Fitting a minibinder to a deazaflavin-dependent oxidoreductase

The chemical problem at this site was a mixed surface. The target, a nitroreductase family deazaflavin-dependent oxidoreductase, presented aromatic and aliphatic side chains alongside charged residues and loop backbone. A binder had to cover the greasy parts while finding partners for any polar groups it cut off from water.

Target sequence: MNDWNDRIIKEFRDNGGQVGGQFAGAPLLLLHTVGAKSGQPRLNPMMYQKVDNGYAVFASKAGAPSHPDWYHNLRTHPRVKAEIGTDTIDLVARVAAGDERERIWTAQKTAYPGFAEYEAKTTREIPVVVLEAAP

Starting 90-residue minibinder: NSPKISEEEFAKFLREARKSEEGQRRFVKMLREKLGLDVTFKELAGLFWIIKMMDDEDFELMVKQLAKRVKEGDYEKLLEDMNDAMEYII

Structure prediction before any mutation:
Amino acid sequence: MNDWNDRIIKEFRDNGGQVGGQFAGAPLLLLHTVGAKSGQPRLNPMMYQKVDNGYAVFASKAGAPSHPDWYHNLRTHPRVKAEIGTDTIDLVARVAAGDERERIWTAQKTAYPGFAEYEAKTTREIPVVVLEAAP
Amino acid sequence: NSPKISEEEFAKFLREARKSEEGQRRFVKMLREKLGLDVTFKELAGLFWIIKMMDDEDFELMVKQLAKRVKEGDYEKLLEDMNDAMEYII
Repeated sequence: MNDWNDRIIKEFRDNGGQVGGQFAGAPLLLLHTVGAKSGQPRLNPMMYQKVDNGYAVFASKAGAPSHPDWYHNLRTHPRVKAEIGTDTIDLVARVAAGDERERIWTAQKTAYPGFAEYEAKTTREIPVVVLEAAP
Repeated sequence: NSPKISEEEFAKFLREARKSEEGQRRFVKMLREKLGLDVTFKELAGLFWIIKMMDDEDFELMVKQLAKRVKEGDYEKLLEDMNDAMEYII
């Protein structure tokens, strides 16, 4: 567990899902996944985009050449939870493709230009993951 | 076993990496040459972006935790923690 993530998670939970400073006003969630290899619970704060069917998250890993561990976790165990605001929501993850991916990704780069920089740093296609309410 | 660099030396390298690209190159060189780690600048570019984006408080927490791994000689855990840092919020 990382001390810097623990600080962010505490601030998120203490302030109704808001984290200040450089993230003031940013839409953030806490993603709960099950470790693909370990089977242990994992928790990652991240930006999201509200979409018609739920919430989109972005496996950018700051432009690194490999996908983040949480992406592999939700590919193995797609039933996840997200903390949004003060709510904890049961969700099912799927990878967006085609026009859906393009629309969401373009909107994210427009709202947060740093995501265009991540894209430029890597040759991998950054997955766009849609988290939808469980049936 | 004696550490290959001190906590203070490691922390200095990491703080210099936050300040400049030259510092980043020195950090990668230190990891490879002093700690024997098989890493490239490209693999750590995300880390260098993240440490510039972090506020001072979070960055200093990272410095303390990573330097502790170096003190313990736990380089597998050091690499894991640096990888986890690139998953920071974004």

Every verdict on binding here came from a prediction, and the structures were likewise computed rather than measured.

In the starting model, binder M54, D58, M62, Q65, A85 and Y88 surrounded target W4, while binder D55 and D58 formed salt bridges with target R7. Near the binder's C-terminus, I89 lay against target F23, L28, P45 and M46. Each design was made from the best design so far and compared with it.

The first design combined D58N and E87G, and predicted binding was greatly reduced. In helix 4, D58 had paired with target R7; in helix 5, E87 had rested on target P68 and hydrogen-bonded to the backbone of target D69. The variant could not be placed reliably. Losing the salt bridge or loosening the helix with glycine could each have hurt, and neither mutation was kept.

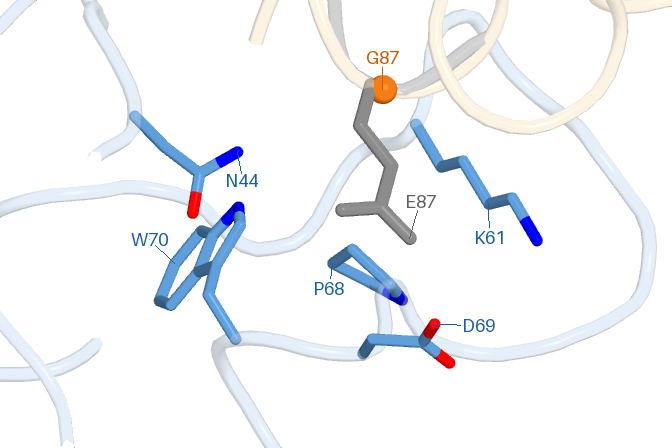
Binder E87G near target K61, P68 and D69, with the old side chain gray, the new one orange and target residues blue. These views use one predicted model apiece and draw its polar contacts as dashes; the discussion ignores those that don't recur across predictions.

I90Q, at the binder's last residue, improved predicted binding. Isoleucine had only grazed target M47, F115 and Y118. Glutamine hydrogen-bonded to target S60 and the backbone of K61 and A62, lay against K61 and Y118, and made a main-chain hydrogen bond with M47. An amide can both donate and accept hydrogen bonds, which probably suited this polar loop. I90Q was carried forward.

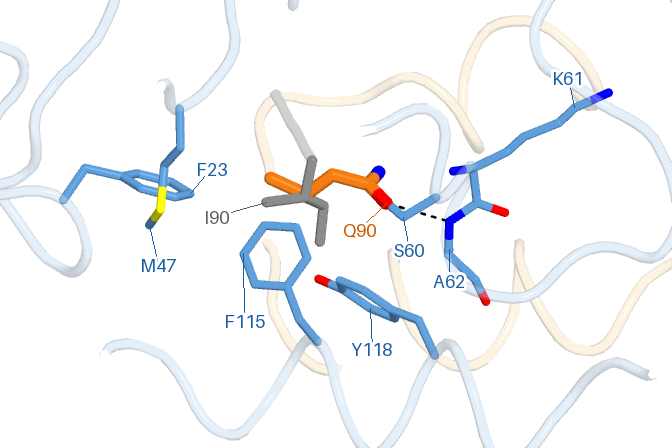
Binder I90Q with target M47, S60, K61, A62 and Y118.

With A45I in helix 3, predicted binding was essentially unchanged. Alanine had made no lasting contact, whereas the longer isoleucine reached target K121. Meanwhile, binder Q90 lost its main-chain bond to target M47, so the gain and loss may have cancelled. The I90Q design remained the best so far.

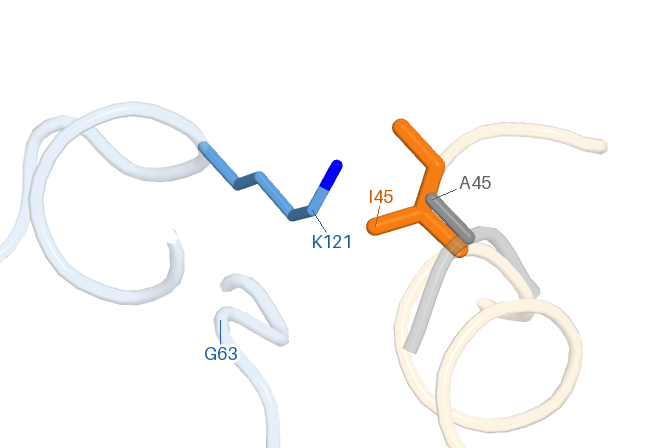
Binder A45I beside target G63 and K121.

I50V, also in helix 3, left computed binding about where it was. Isoleucine had sat against target A62, and valine, one carbon smaller, only brushed it. That small hydrophobic contact apparently contributed little, and I50 stayed.

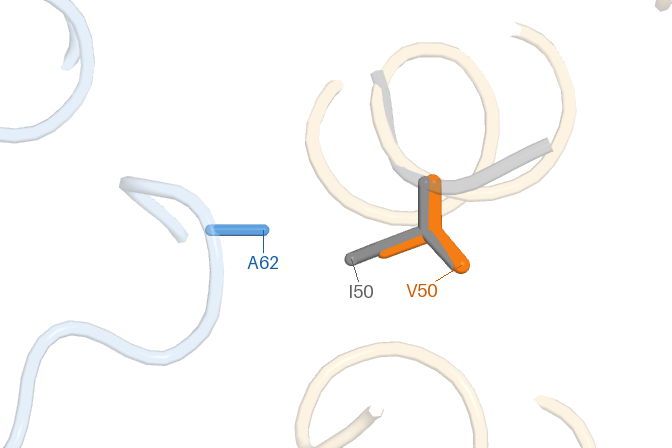
Binder I50V next to target A62.

Pairing E57Y with M86W sent computed binding down sharply. E57 in helix 4 had lain along target R7, and M86 in helix 5 against target K61. No dependable bound arrangement emerged. Rigid aromatic rings may have fitted poorly where flexible side chains had been, but their effects could not be separated. Both were dropped.

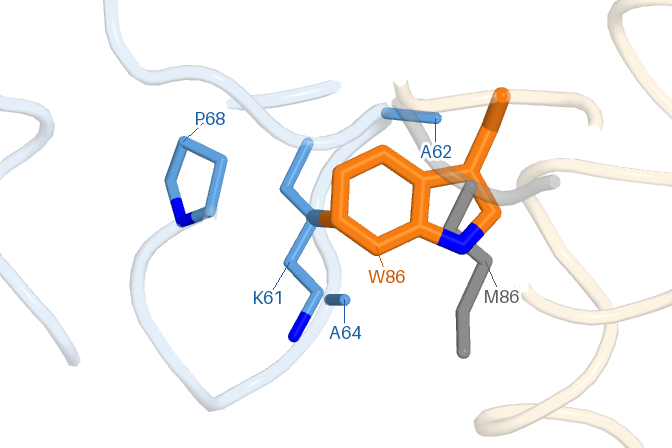
Binder M86W with target K61, A62, A64 and P68.

M53S with D55S made no appreciable difference to predicted binding. In helix 3, S53 kept the backbone hydrogen bond to target Q22 but gave up methionine's contacts with target Q22 and F23. In the following loop, S55 lost the salt bridge to target R7 and only skimmed Q22. Binder Q90 gained contact with target A62. The old side chains seemed dispensable, though the pair was not adopted.

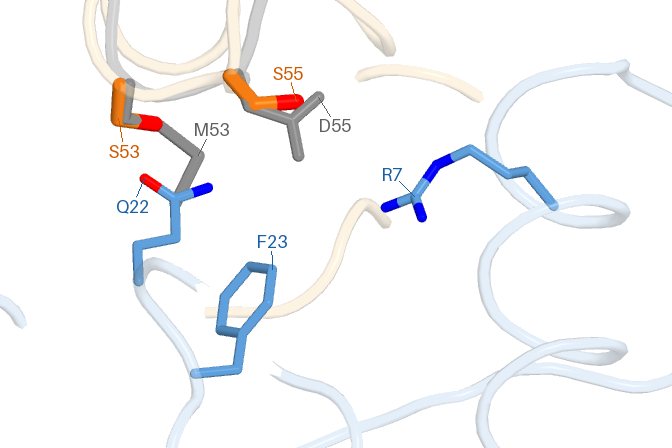
Binder M53S and D55S near target R7, Q22 and F23.

Next came E57Q and I89W, which strongly reduced predicted binding. Q57 stayed against target R7 and added a hydrogen bond to it. W89 kept target F23 and P45 and reached M46, but left I8 and L28. Binder D58 also fitted less closely against target R7, and binder Q90 lost its close contact with target K61 and its bond to the A62 backbone. The bulky indole may have displaced the tail, although removing the charge at 57 could also have mattered. Neither was retained.

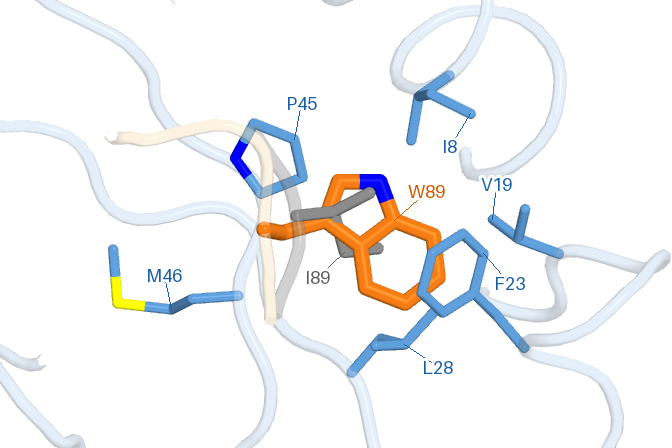
Binder I89W among target I8, F23, L28, P45 and M46.

Computed binding went down with Q90L. Leucine turned to target F23 and made a backbone hydrogen bond to Y118, abandoning glutamine's bonds to M47, S60, K61 and A62. Binder Y88 gained a hydrogen bond to target Q22 as binder M53 lost one. This single mutation suggested that hydrophobic contact was a poor substitute for the polar network, so Q90 stayed.

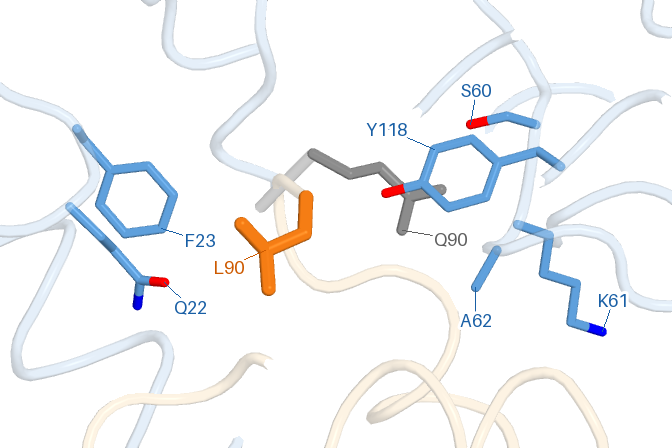
Binder Q90L with target F23, S60, K61, A62 and Y118.

A45I together with D55G improved predicted binding. I45 again reached target K121, G55 gave up the salt bridge to target R7 and only brushed Q22, and binder Q90 gained contact with target A62. Since A45I alone had been neutral, the glycine seemed to make the difference, at least alongside I45. It may have let the loop adopt a more comfortable backbone shape. Both mutations joined I90Q in the best design so far.

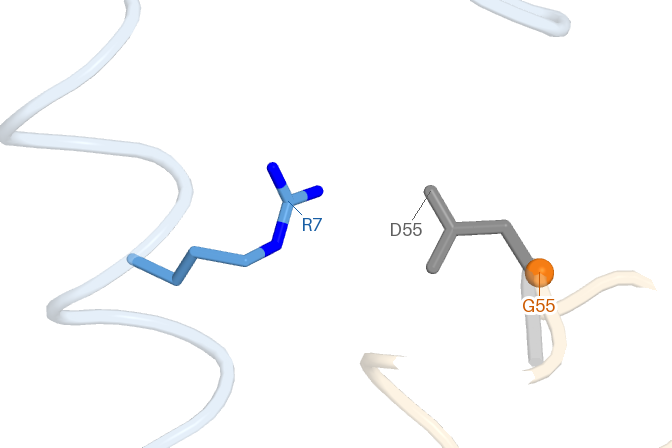
Binder D55G beside target R7.

Predicted binding fell steeply with G55H and M62F. G55 had hardly met the target, while M62 in helix 4 had pressed against target W4. The new complex was too uncertain to read contacts from. Histidine might have restricted the loop, or phenylalanine might have crowded target W4. The pair was discarded.

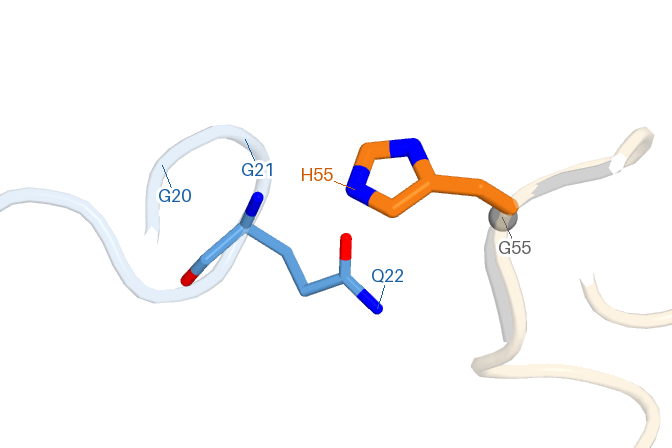
Binder G55H, laid onto the earlier design's pose, near target G20, G21 and Q22.

The design carrying M54I and D81K showed a large drop in computed binding. Loop residue 54 lost its contact with target W4 and merely grazed Q22. In helix 5, D81 had only skimmed target W4, whereas K81 lay against it and formed a salt bridge with target D3. Binder E87 gained contact with target K61 and D69 but lost a hydrogen bond to N44. Losing methionine from beside the tryptophan was a plausible cause, though it was not isolated. Neither mutation went forward.

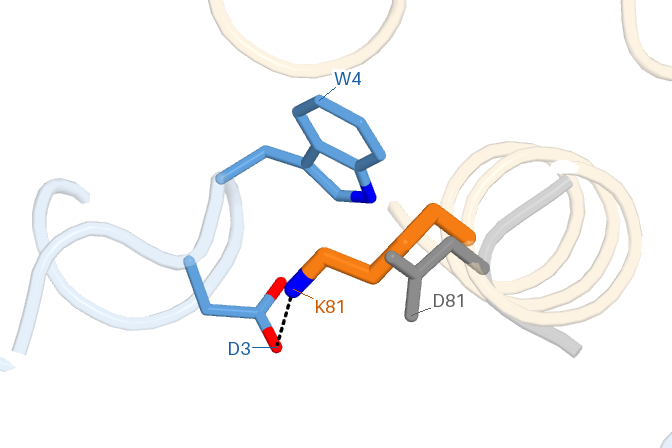
Binder D81K with target D3 and W4.

On its own, D58V greatly reduced predicted binding. Valine still touched target W4, but aspartate's contact and salt bridge with target R7 disappeared, and binder E87 again lost its bond to target N44. The charge pair at 58 therefore appeared important, unlike the one position 55 had made with the same arginine. D58 was retained.

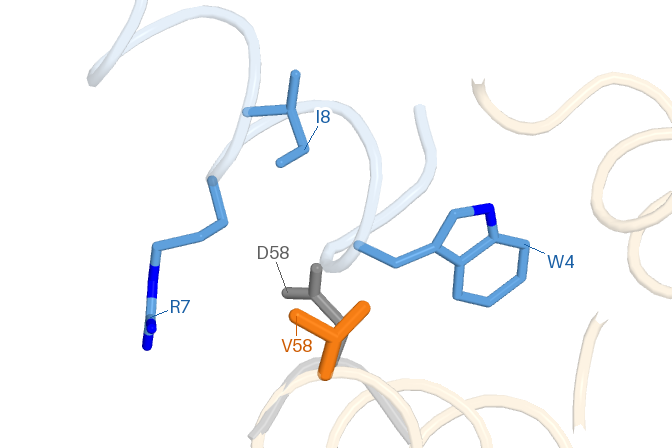
Binder D58V near target W4, R7 and I8.

With W49A and Y75K, computed binding went up. In helix 3, W49 had contacted target A62, E117 and Y118 and hydrogen-bonded to Y118, while alanine scarcely reached A62 and K121. Position 75 in helix 5 had no persistent target contact before or after. Binder E87 gained contact with target D69, and binder Y88 lost target F23. These contacts did not explain the gain, and neither mutation could be credited alone. Both were carried forward.

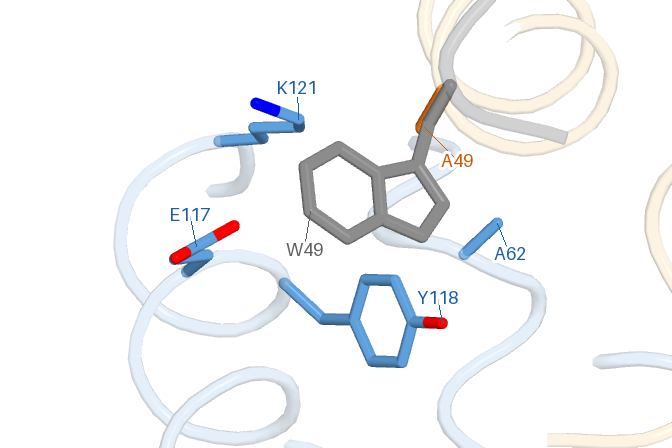
Binder W49A with target A62, E117, Y118 and K121.

In the tail, Y88R plus I89V lowered predicted binding by a wide margin. Y88 had covered target W4 and I8, and I89 had nestled among target I8, F23, L28 and P45. The variant had no trustworthy placement. A charged arginine may have been ill suited to this hydrophobic surface, but this design alone could not clear the valine. The pair was set aside.

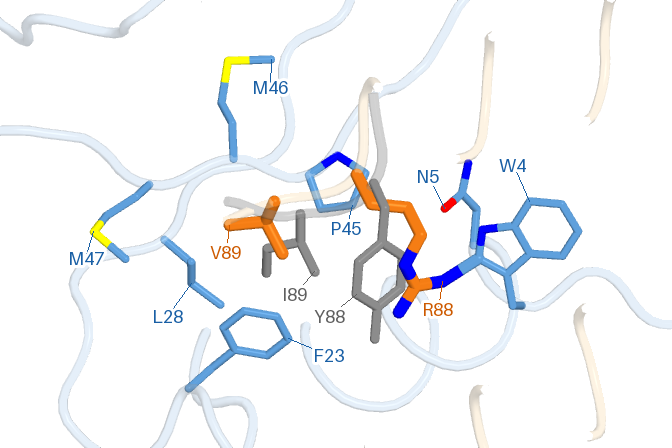
Binder Y88R and I89V near target W4, F23, L28 and P45.

M54S and Q90T together also greatly reduced predicted binding. Serine left target W4 and only brushed Q22. Threonine kept a hydrogen bond to target S60 and gained a backbone bond to Y118, but lost the bonds to the main chain of M47, K61 and A62. Threonine was probably too short to stand in for glutamine, though either mutation could have caused the drop. M54 and Q90 stayed.

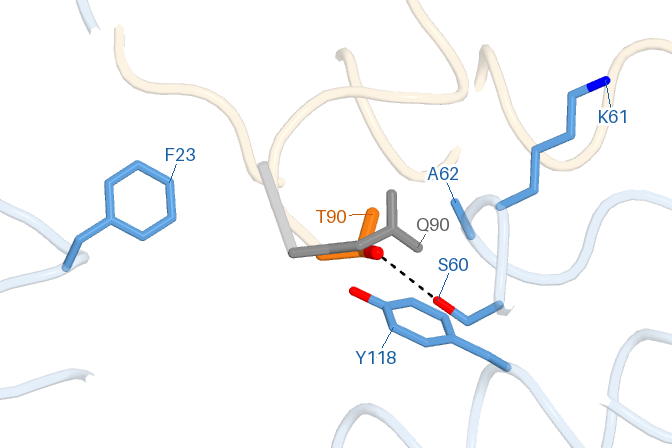
Binder Q90T beside target S60, K61, A62 and Y118.

Computed binding held roughly steady with K42E and I89V. Position 42 in helix 3 only grazed target P65 with either charge. V89 kept target I8, F23 and P45 and exchanged L28 for M46, while binder Y88 shifted from target I8 to F23. Valine thus seemed tolerable, making Y88R the likelier cause of the earlier tail result. The best design so far did not change.

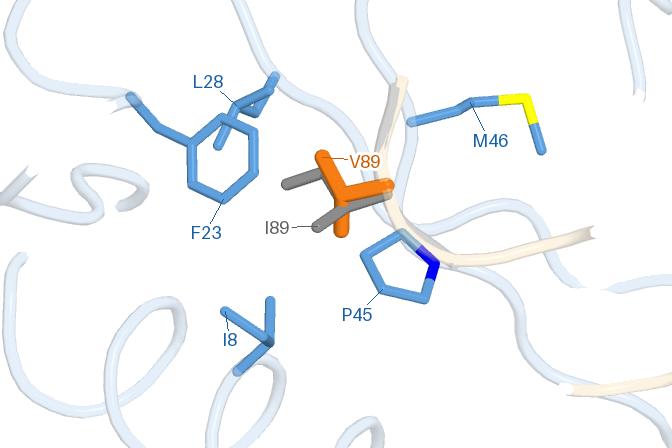
Binder I89V among target I8, F23, L28, P45 and M46.

M82L in helix 5 left predicted binding about the same. Neither side chain made lasting contact with the target, which probably explained why this conservative swap mattered little. Elsewhere, binder Y88 regained target F23, and binder Q90 lost its main-chain bond to target M47. The mutation was not kept.

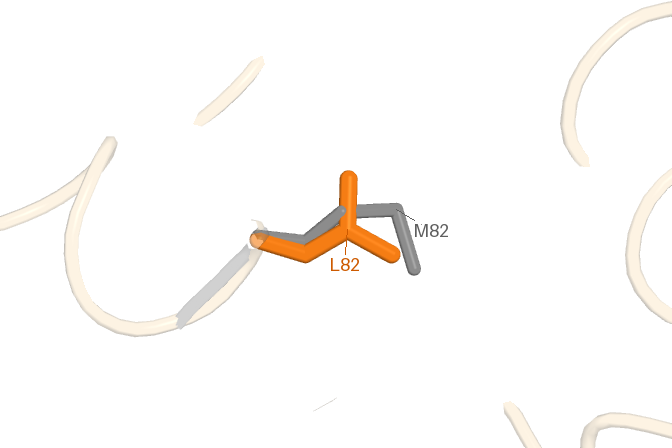
Binder M82L, with no target residue close enough to be drawn.

Predicted binding was likewise little changed by I89P. Proline kept target I8, F23 and P45 but lost L28. Binder Y88 gained a hydrogen bond to target Q22, while binder M53 and Q90 lost their backbone bonds to target Q22 and M47, respectively. A compact nonpolar ring apparently covered enough of the patch, but I89 remained.

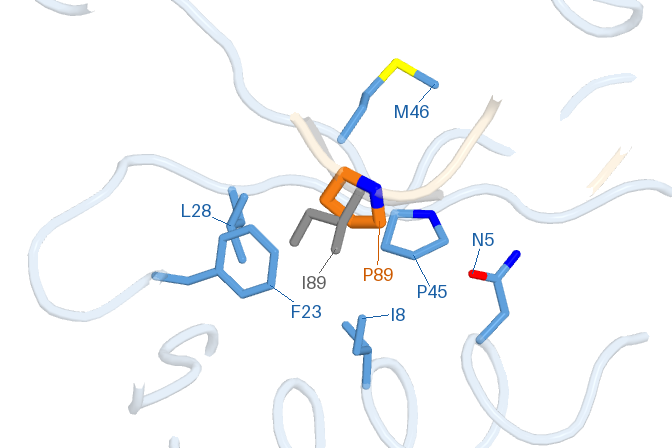
Binder I89P with target I8, F23, L28 and P45.

The best design overall was the one that added W49A and Y75K to I90Q, A45I and D55G. Its predicted binding was greatly improved over the start, and its interface was modelled with confidence.

Final sequence: NSPKISEEEFAKFLREARKSEEGQRRFVKMLREKLGLDVTFKELIGLFAIIKMMGDEDFELMVKQLAKRVKEGDKEKLLEDMNDAMEYIQ

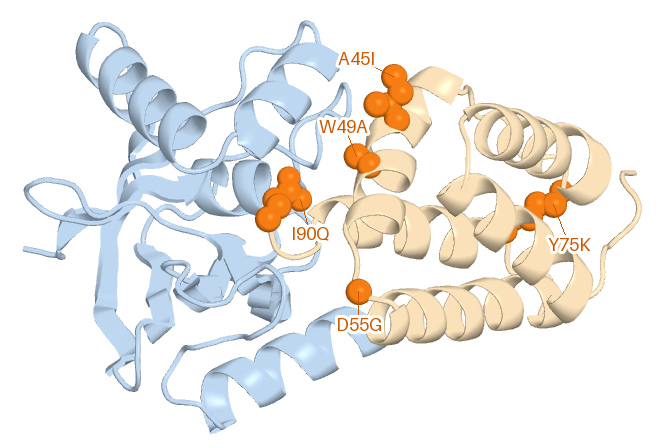
The whole final complex, with the target pale blue, the binder pale orange and side chains that differ from the start as orange spheres.

For this target, the predictions most clearly favored aspartate at binder position 58, paired with target R7, and glutamine at 90, hydrogen-bonded into the target's S60 to A62 loop. They also appeared to favor methionines at binder 54 and 62 and an aromatic residue at 88 around target W4, although that evidence came only from paired mutations. At binder 89, a modest nonpolar side chain suited the patch formed by target I8, F23 and P45, with isoleucine, valine and proline all serving. Glycine at 55 was favored alongside I45, as was alanine at 49 alongside K75, while binder positions 42, 50, 53 and 82 tolerated the substitutions tried.

The predictions argued against replacing the polar anchors at binder 58 and 90 with hydrophobic residues. With less certainty, they also argued against a charge at 88, bulky aromatics at 62, 86 or 89, and giving up the binder's M54, E57 or E87.